A helix that presents small and nonpolar side chains offers a binder few polar handles, so a partner must fit its shape while accommodating nearby arginines and the backbone groups of adjoining loops. This was the problem posed to a 66-residue minibinder by a site on endodeoxyribonuclease RusA from Alphaproteobacteria. All structures and outcomes described here were computed, and none was confirmed by experiment.

Target sequence: MSAPITIILAGEPRGKGRPRFGNGRSYTDEKTENYEAALRIAAMGAMGARRPIEGPVAVDIEARVPVPASWSQKKRLSALAGDVLPTTKPDIDNIVKTWDALNHVVFNDDRQIVQASVRKVYHEKPALIITVSEV

Starting binder sequence: MSLFERIYRAFERFKPKLKSKQIVQAFEEAFEAFEETGPSEYRLELLAEELIKVLGGKDAEVVLRQ

Co-folded model of the target and the binder:
């Protein structure tokens, strides 16, 4: 049993965008590709010399969303205290799909994920924080 | 020259083409971690593949193979 792996990707959380189609071809939009690339690279750094986990894993995701700049100071402080929660995009299911970037890095296949939790919160330092634990 | 050094040199050479600060920061943090942990050849090959992908060019692939 090894220690949990914590992956931190600084910046505003993104969800996986829908595929784009043109000229009879399917491709992923550029912003989704860039975000997943950064997440995958961050995962490689967090894993270091560790081999991918082969057994069942649990995944915890905290999406730290920026407080809108237009909000009053009072509303901003309430958001940072956790009294106001983000109900805007990205949707949680689209955030979850970004764990595809962890395949072959943290675990071999996302079917190994047997338990998951996801939450969105406001935060001063936007980030996506993924913790992977052996079950 | 090691695979790690080849990847690092390619990254530094082509870094100005990387428009995403998030990608650049992720690479820099990964290189720092790898200097301390000594990553496997498997991990380095994945990192090289990602670099080629984000640069979108055969030139990066050719440089990495030298």
């Amino acid at each position: 049993m090894s220690a949990p792996i914590t992956i931190i990707l600084a910046g505003e959380p993104r969800g996986k965008g829908r595929p784009r189609f043109g000229n009879g071809r399917s491709y992923t939009d550029e912003k989704t590709e860039n975000y997943e690339a950064a997440l995958r690279i961050a995962a490689m750094g967090a894993m270091g010399a560790r081999r991918p986990i082969e057994g069942p894993v649990a995944v915890d995701i905290e999406a730290r969303v920026p407080v809108p700049a237009s909000w009053s100071q009072k509303k901003r402080l309430s958001a940072l205290a956790g009294d106001v929660l983000p109900t805007t995009k990205p949707d949680i299911d689209n955030i979850v799909k970004t764990w595809d970037a962890l395949n072959h890095v943290v675990f071999n296949d996302d079917r190994q994920i047997v338990q998951a939790s996801v939450r969105k919160v406001y935060h001063e330092k936007p980030a996506l924080i993924i913790t992977v634990s052996e079950v | 020259m090691s695979l790690f050094e080849r990847i690092y040199r390619a990254f530094e050479r082509f870094k100005p083409k990387l428009k995403s600060k998030q990608i650049v920061q992720a690479f820099e943090e990964a290189f720092e971690a790898f200097e301390e942990t000594g990553p496997s050849e498997y991990r380095l090959e994945l990192l090289a593949e990602e670099l080629i992908k984000v640069l979108g060019g055969k030139d990066a692939e050719v440089v990495l193979r030298q």

Mutations always refer to the binder, and each design was compared with its parent, the best design up to that point.

## Design 1: A26I/L47M

A26I enlarged a helix 2 alanine that lay against target A38 and I41, while L47M replaced a helix 3 leucine touching target I41 and M44. The pair ranked far worse, and no reliable binding arrangement emerged. A branched isoleucine may have crowded the target helix, although this design could not separate the two mutations.

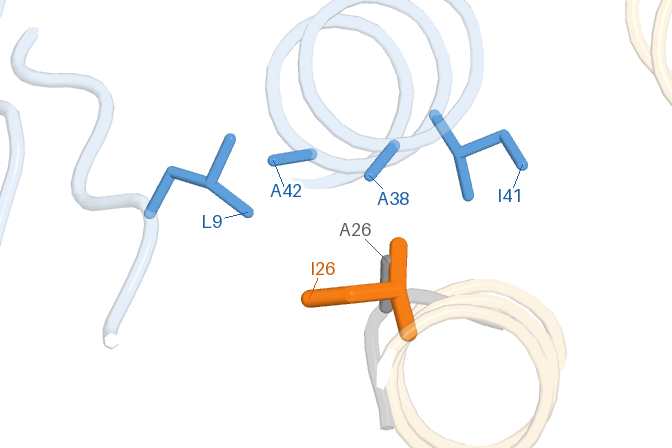
A26I near target L9, A38, I41 and A42, with the old side chain gray, the new one orange and target residues blue. Only one of the repeated predictions is pictured each time, with dashes for its possible hydrogen bonds; the description keeps to bonds found in a majority of the models.

## Design 2: V54N

V54N put an amide in place of a helix 3 valine that only grazed target A37. The result was a predicted loss. Asparagine remained just as peripheral, and binder F34 gained contact with target G45, so the contacts did not explain the decline.

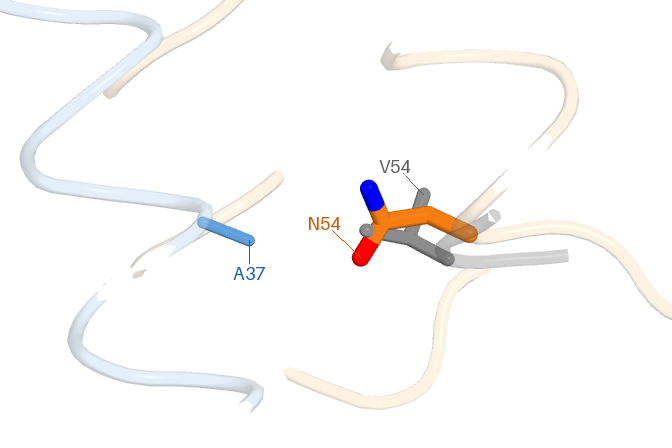
V54N beside target A37.

## Design 3: Y42L/E50K

Y42L/E50K altered two helix 3 residues. The tyrosine had rested on target P52 and hydrogen-bonded to the H104 backbone; the glutamate had lain along target A37, R40 and I41, forming a salt bridge with R40. The design came out far behind in the prediction and could not be placed with confidence. Lysine facing arginine plausibly turned attraction into repulsion, but removing the tyrosine could also have contributed.

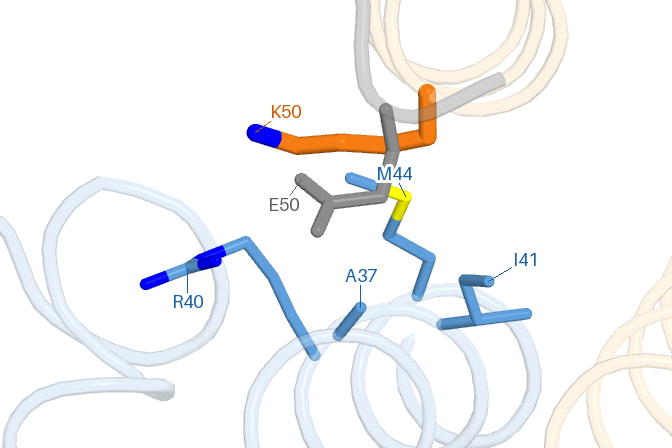
E50K with target A37, R40, I41 and M44.

## Design 4: P39A

P39A replaced a proline in the loop between helices 2 and 3, where it brushed target G48 and A49. This design ranked better and became the parent. Alanine made the same marginal contacts, so any benefit may have come from freeing the loop backbone from the proline ring.

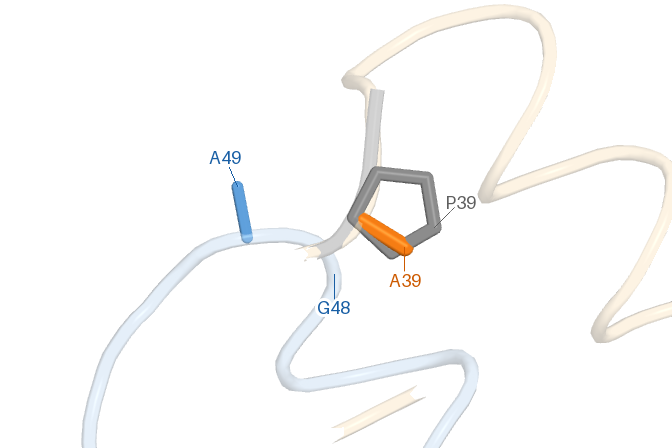
P39A next to target G48 and A49.

## Design 5: E50P

E50P substituted proline for the glutamate that touched target A37 and I41 and paired with R40. A large predicted loss followed, with no dependable model of the complex. Proline lacks both a charge and a backbone amide hydrogen, so it probably disturbed helix 3 as well as removing the salt bridge.

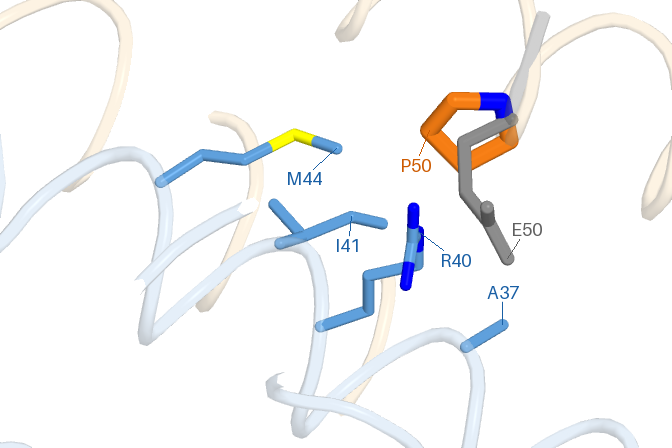
E50P opposite target A37, R40, I41 and M44.

## Design 6: Q25R/R43N

Q25R changed a helix 2 glutamine in faint contact with target A10. R43N shortened a helix 3 arginine that leaned on target M44 and hydrogen-bonded to the backbone of G48 and R50. Together they gave a large predicted gain and were carried forward with P39A.

Binder R25 stayed peripheral, while N43 kept the backbone hydrogen bonds without packing against target M44. Binder S40 now formed a backbone-to-backbone hydrogen bond with target G48 and met A49; binder Y42 reached target R51, and binder I23 lost target A38. The shorter side chain may have let the opposing loops settle together, though neither mutation was tested alone.

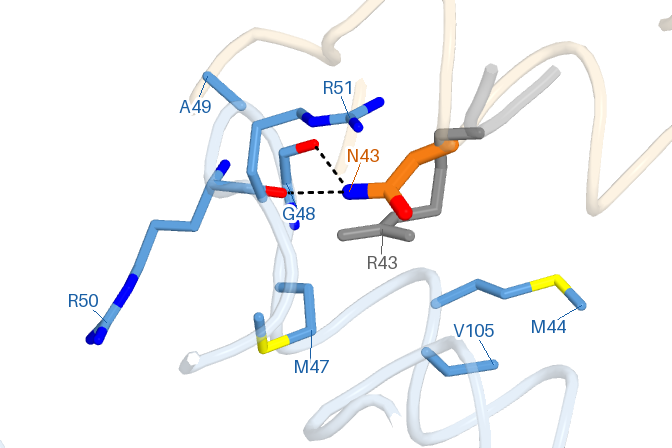
R43N among target M44, G48, A49, R50 and R51.

## Design 7: A26N

A26N introduced a larger, polar residue where alanine met target A38 and I41. It ranked far worse than the new parent. Asparagine retained both contacts and hydrogen-bonded to the backbone of target A38, a residue that binder I23 also touched again. The added bond probably failed to repay the cost of fitting an amide into a tight, nonpolar space.

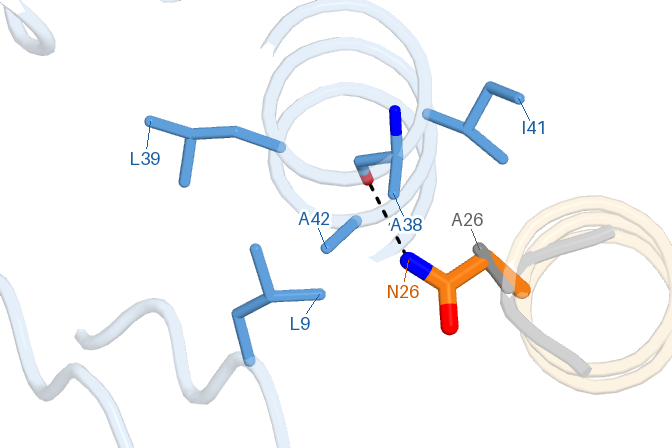
A26N facing target L9, A38, I41 and A42.

## Design 8: F27S/A39V

F27S removed a helix 2 ring that contacted target I41, and A39V enlarged the loop residue skimming target G48 and A49. The predicted loss was large, and the binder's placement became uncertain. Lost nonpolar cover over target I41 was a plausible cause, but an effect of valine on the loop could not be excluded.

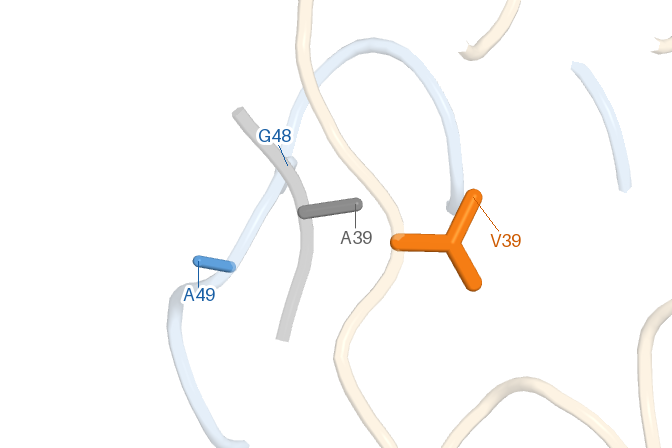
A39V alongside target G48 and A49.

## Design 9: Q22L/L47M

Q22L replaced a helix 2 glutamine that touched target L9 and A38 and hydrogen-bonded to the A10 backbone; L47M changed the leucine over target I41 and M44. The design ranked about level with the parent, which was retained. Binder L22 lost the hydrogen bond but added target Y35, binder M47 kept the leucine's partners, and binder E50 lost its packing against target R40. New nonpolar contact may have offset these losses.

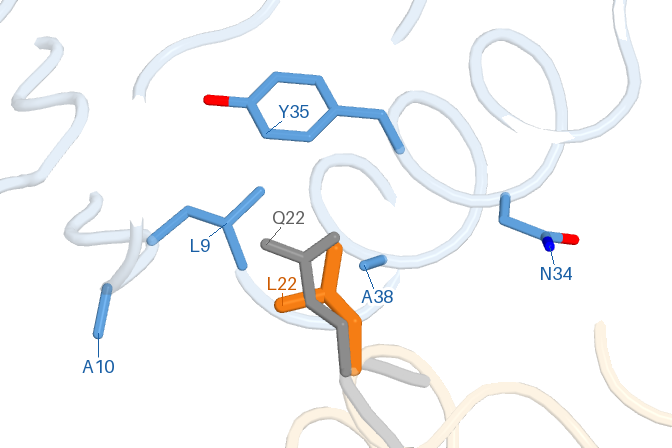
Q22L with target L9, A10, Y35 and A38.

## Design 10: L47Y

L47Y placed a phenol where leucine had covered target I41 and M44. It came out behind in the prediction. Tyrosine made only glancing contact with target M44, while binder A30 picked up target I41. Its bulk combined with a polar hydroxyl seemed poorly suited to this nonpolar patch.

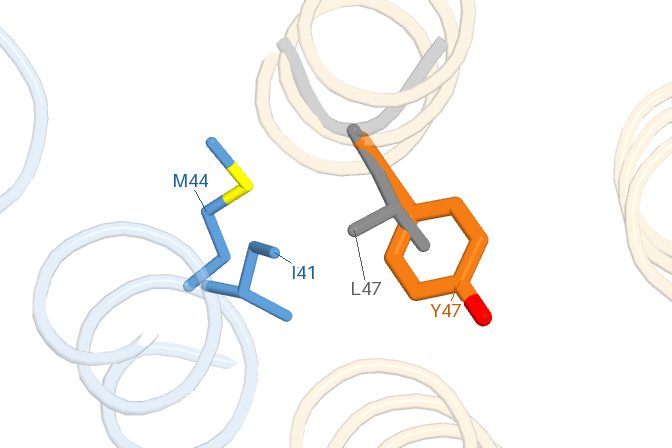
L47Y near target I41 and M44.

## Design 11: L47F

L47F exchanged the same leucine, lying on target I41 and M44, for a ring without the hydroxyl. The ranking was essentially unchanged, and the mutation was not kept. Phenylalanine held only target M44. Binder N43 traded its backbone bond with target R50 for one with M44, which it also packed against, and binder I23 regained target A38. The comparison suggested that tyrosine's hydroxyl had been more costly than its ring.

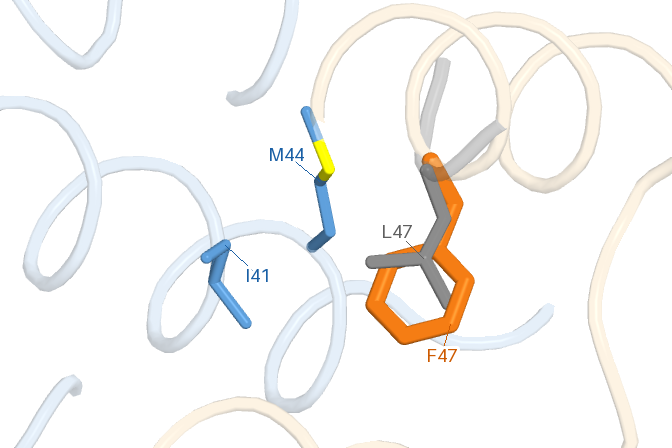
L47F beside target I41 and M44.

## Design 12: A26N/L47M

A26N/L47M changed both the alanine against target A38 and I41 and the leucine against target I41 and M44. The combination ranked worse. Both positions kept their partners, and asparagine again bonded to the target A38 backbone. Binder G38 gained a backbone hydrogen bond with target A49, binder Y42 settled against target H104, and binder Q22 lost target L9. As in design 7, the confined amide was the likely liability.

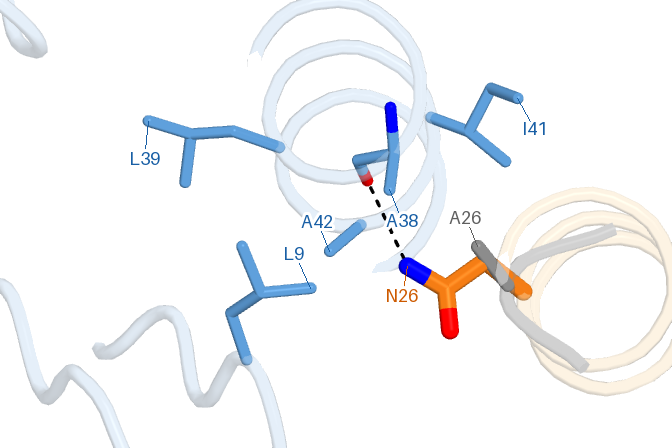
A26N with target L9, A38, I41 and A42.

## Design 13: E50Y

E50Y put a neutral aromatic residue in place of the glutamate that spanned target A37, R40 and I41 and formed the salt bridge. This brought a predicted loss. Tyrosine kept those neighbours, added target M44 and hydrogen-bonded to R40. Broader contact and a neutral hydrogen bond apparently could not replace the charge pair.

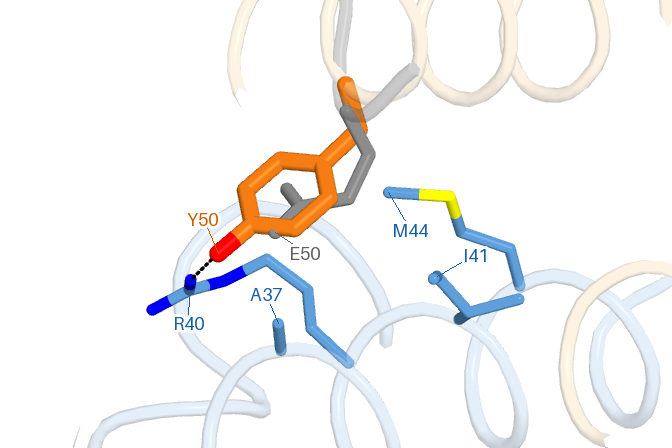
E50Y among target A37, R40, I41 and M44.

## Design 14: I7L

I7L swapped isomers at a helix 1 position that had no persistent contact with the target. The prediction was about even, so the parent stood. Leucine likewise stayed off the interface, and the binder's fold presumably absorbed the change.

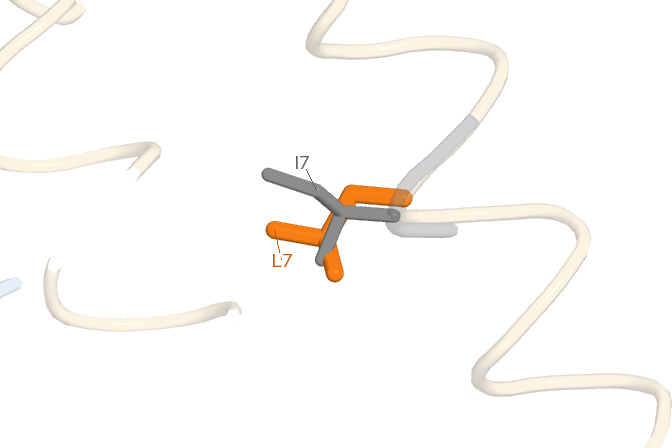
I7L, with no target residue near enough to be drawn.

## Design 15: L47M

L47M alone replaced the leucine contacting target I41 and M44. It ranked alongside the parent and was not adopted. Methionine preserved both contacts, and binder I23 again reached target A38. A flexible nonpolar chain thus appeared adequate here, which pointed to position 26 as the source of the losses in design 12 and, less directly, design 1.

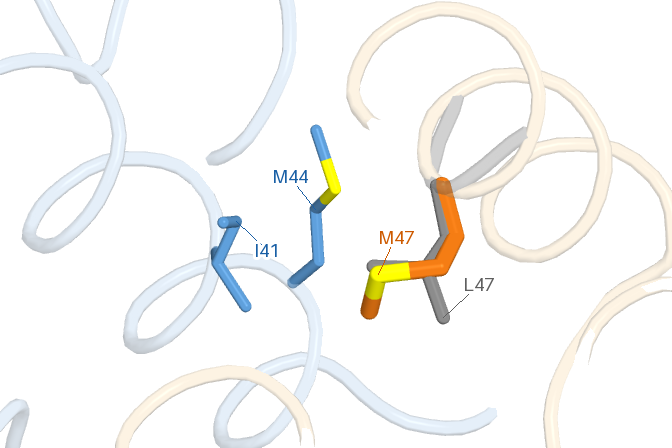
L47M next to target I41 and M44.

## Design 16: L47K

L47K introduced a positive charge where leucine lay over target I41 and M44. The design fell far behind in the prediction, yielding no trustworthy arrangement of the complex. Burying an ammonium group on a nonpolar patch, close to target R40, was probably too costly.

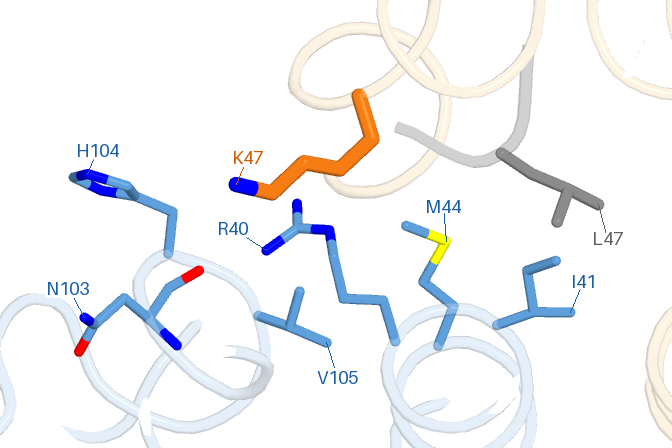
L47K laid onto the parent's pose, with target R40, I41, M44, H104 and V105.

## What the predictions favored

The best design overall was design 6, which carried Q25R/P39A/R43N, ranked far better than the starting binder and had a confidently predicted interface.

Final binder sequence: MSLFERIYRAFERFKPKLKSKQIVRAFEEAFEAFEETGASEYNLELLAEELIKVLGGKDAEVVLRQ

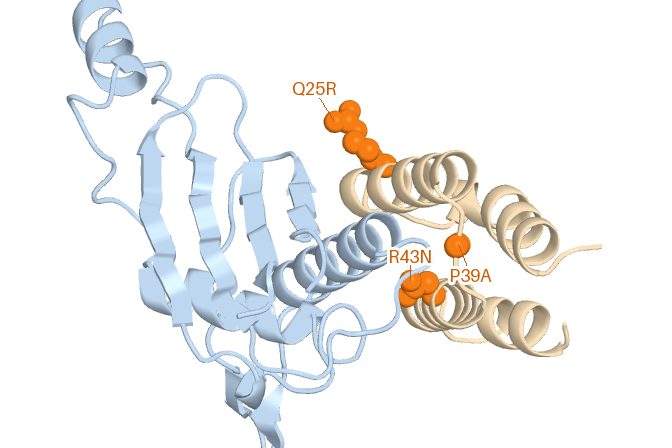
The whole final complex, with the target pale blue, the binder pale orange and side chains differing from the start shown as orange spheres.

The predictions favored nonpolar cover over target A38, I41, M44 and G45, supplied by binder A26, F27, A33, F34, L46 and L47. Position 26 did best as a small alanine. Position 47 accepted leucine, methionine or phenylalanine, but fared poorly with tyrosine and especially lysine.

Around this core, the preferred design paired an acidic E50 with target R40 and used binder S40, Y42 and N43 to hydrogen-bond to the backbone of the target's loops. Alanine was favored over proline at binder position 39, and the short N43 was favored in combination with R25, whereas the hydrogen bond from Q22 appeared replaceable. The changes to avoid were bulk or polarity at position 26, a hydroxyl or positive charge at 47, loss of the carboxylate at 50 and asparagine at 54. Binder F27 and Y42 also seemed worth retaining, although each was changed only alongside another mutation.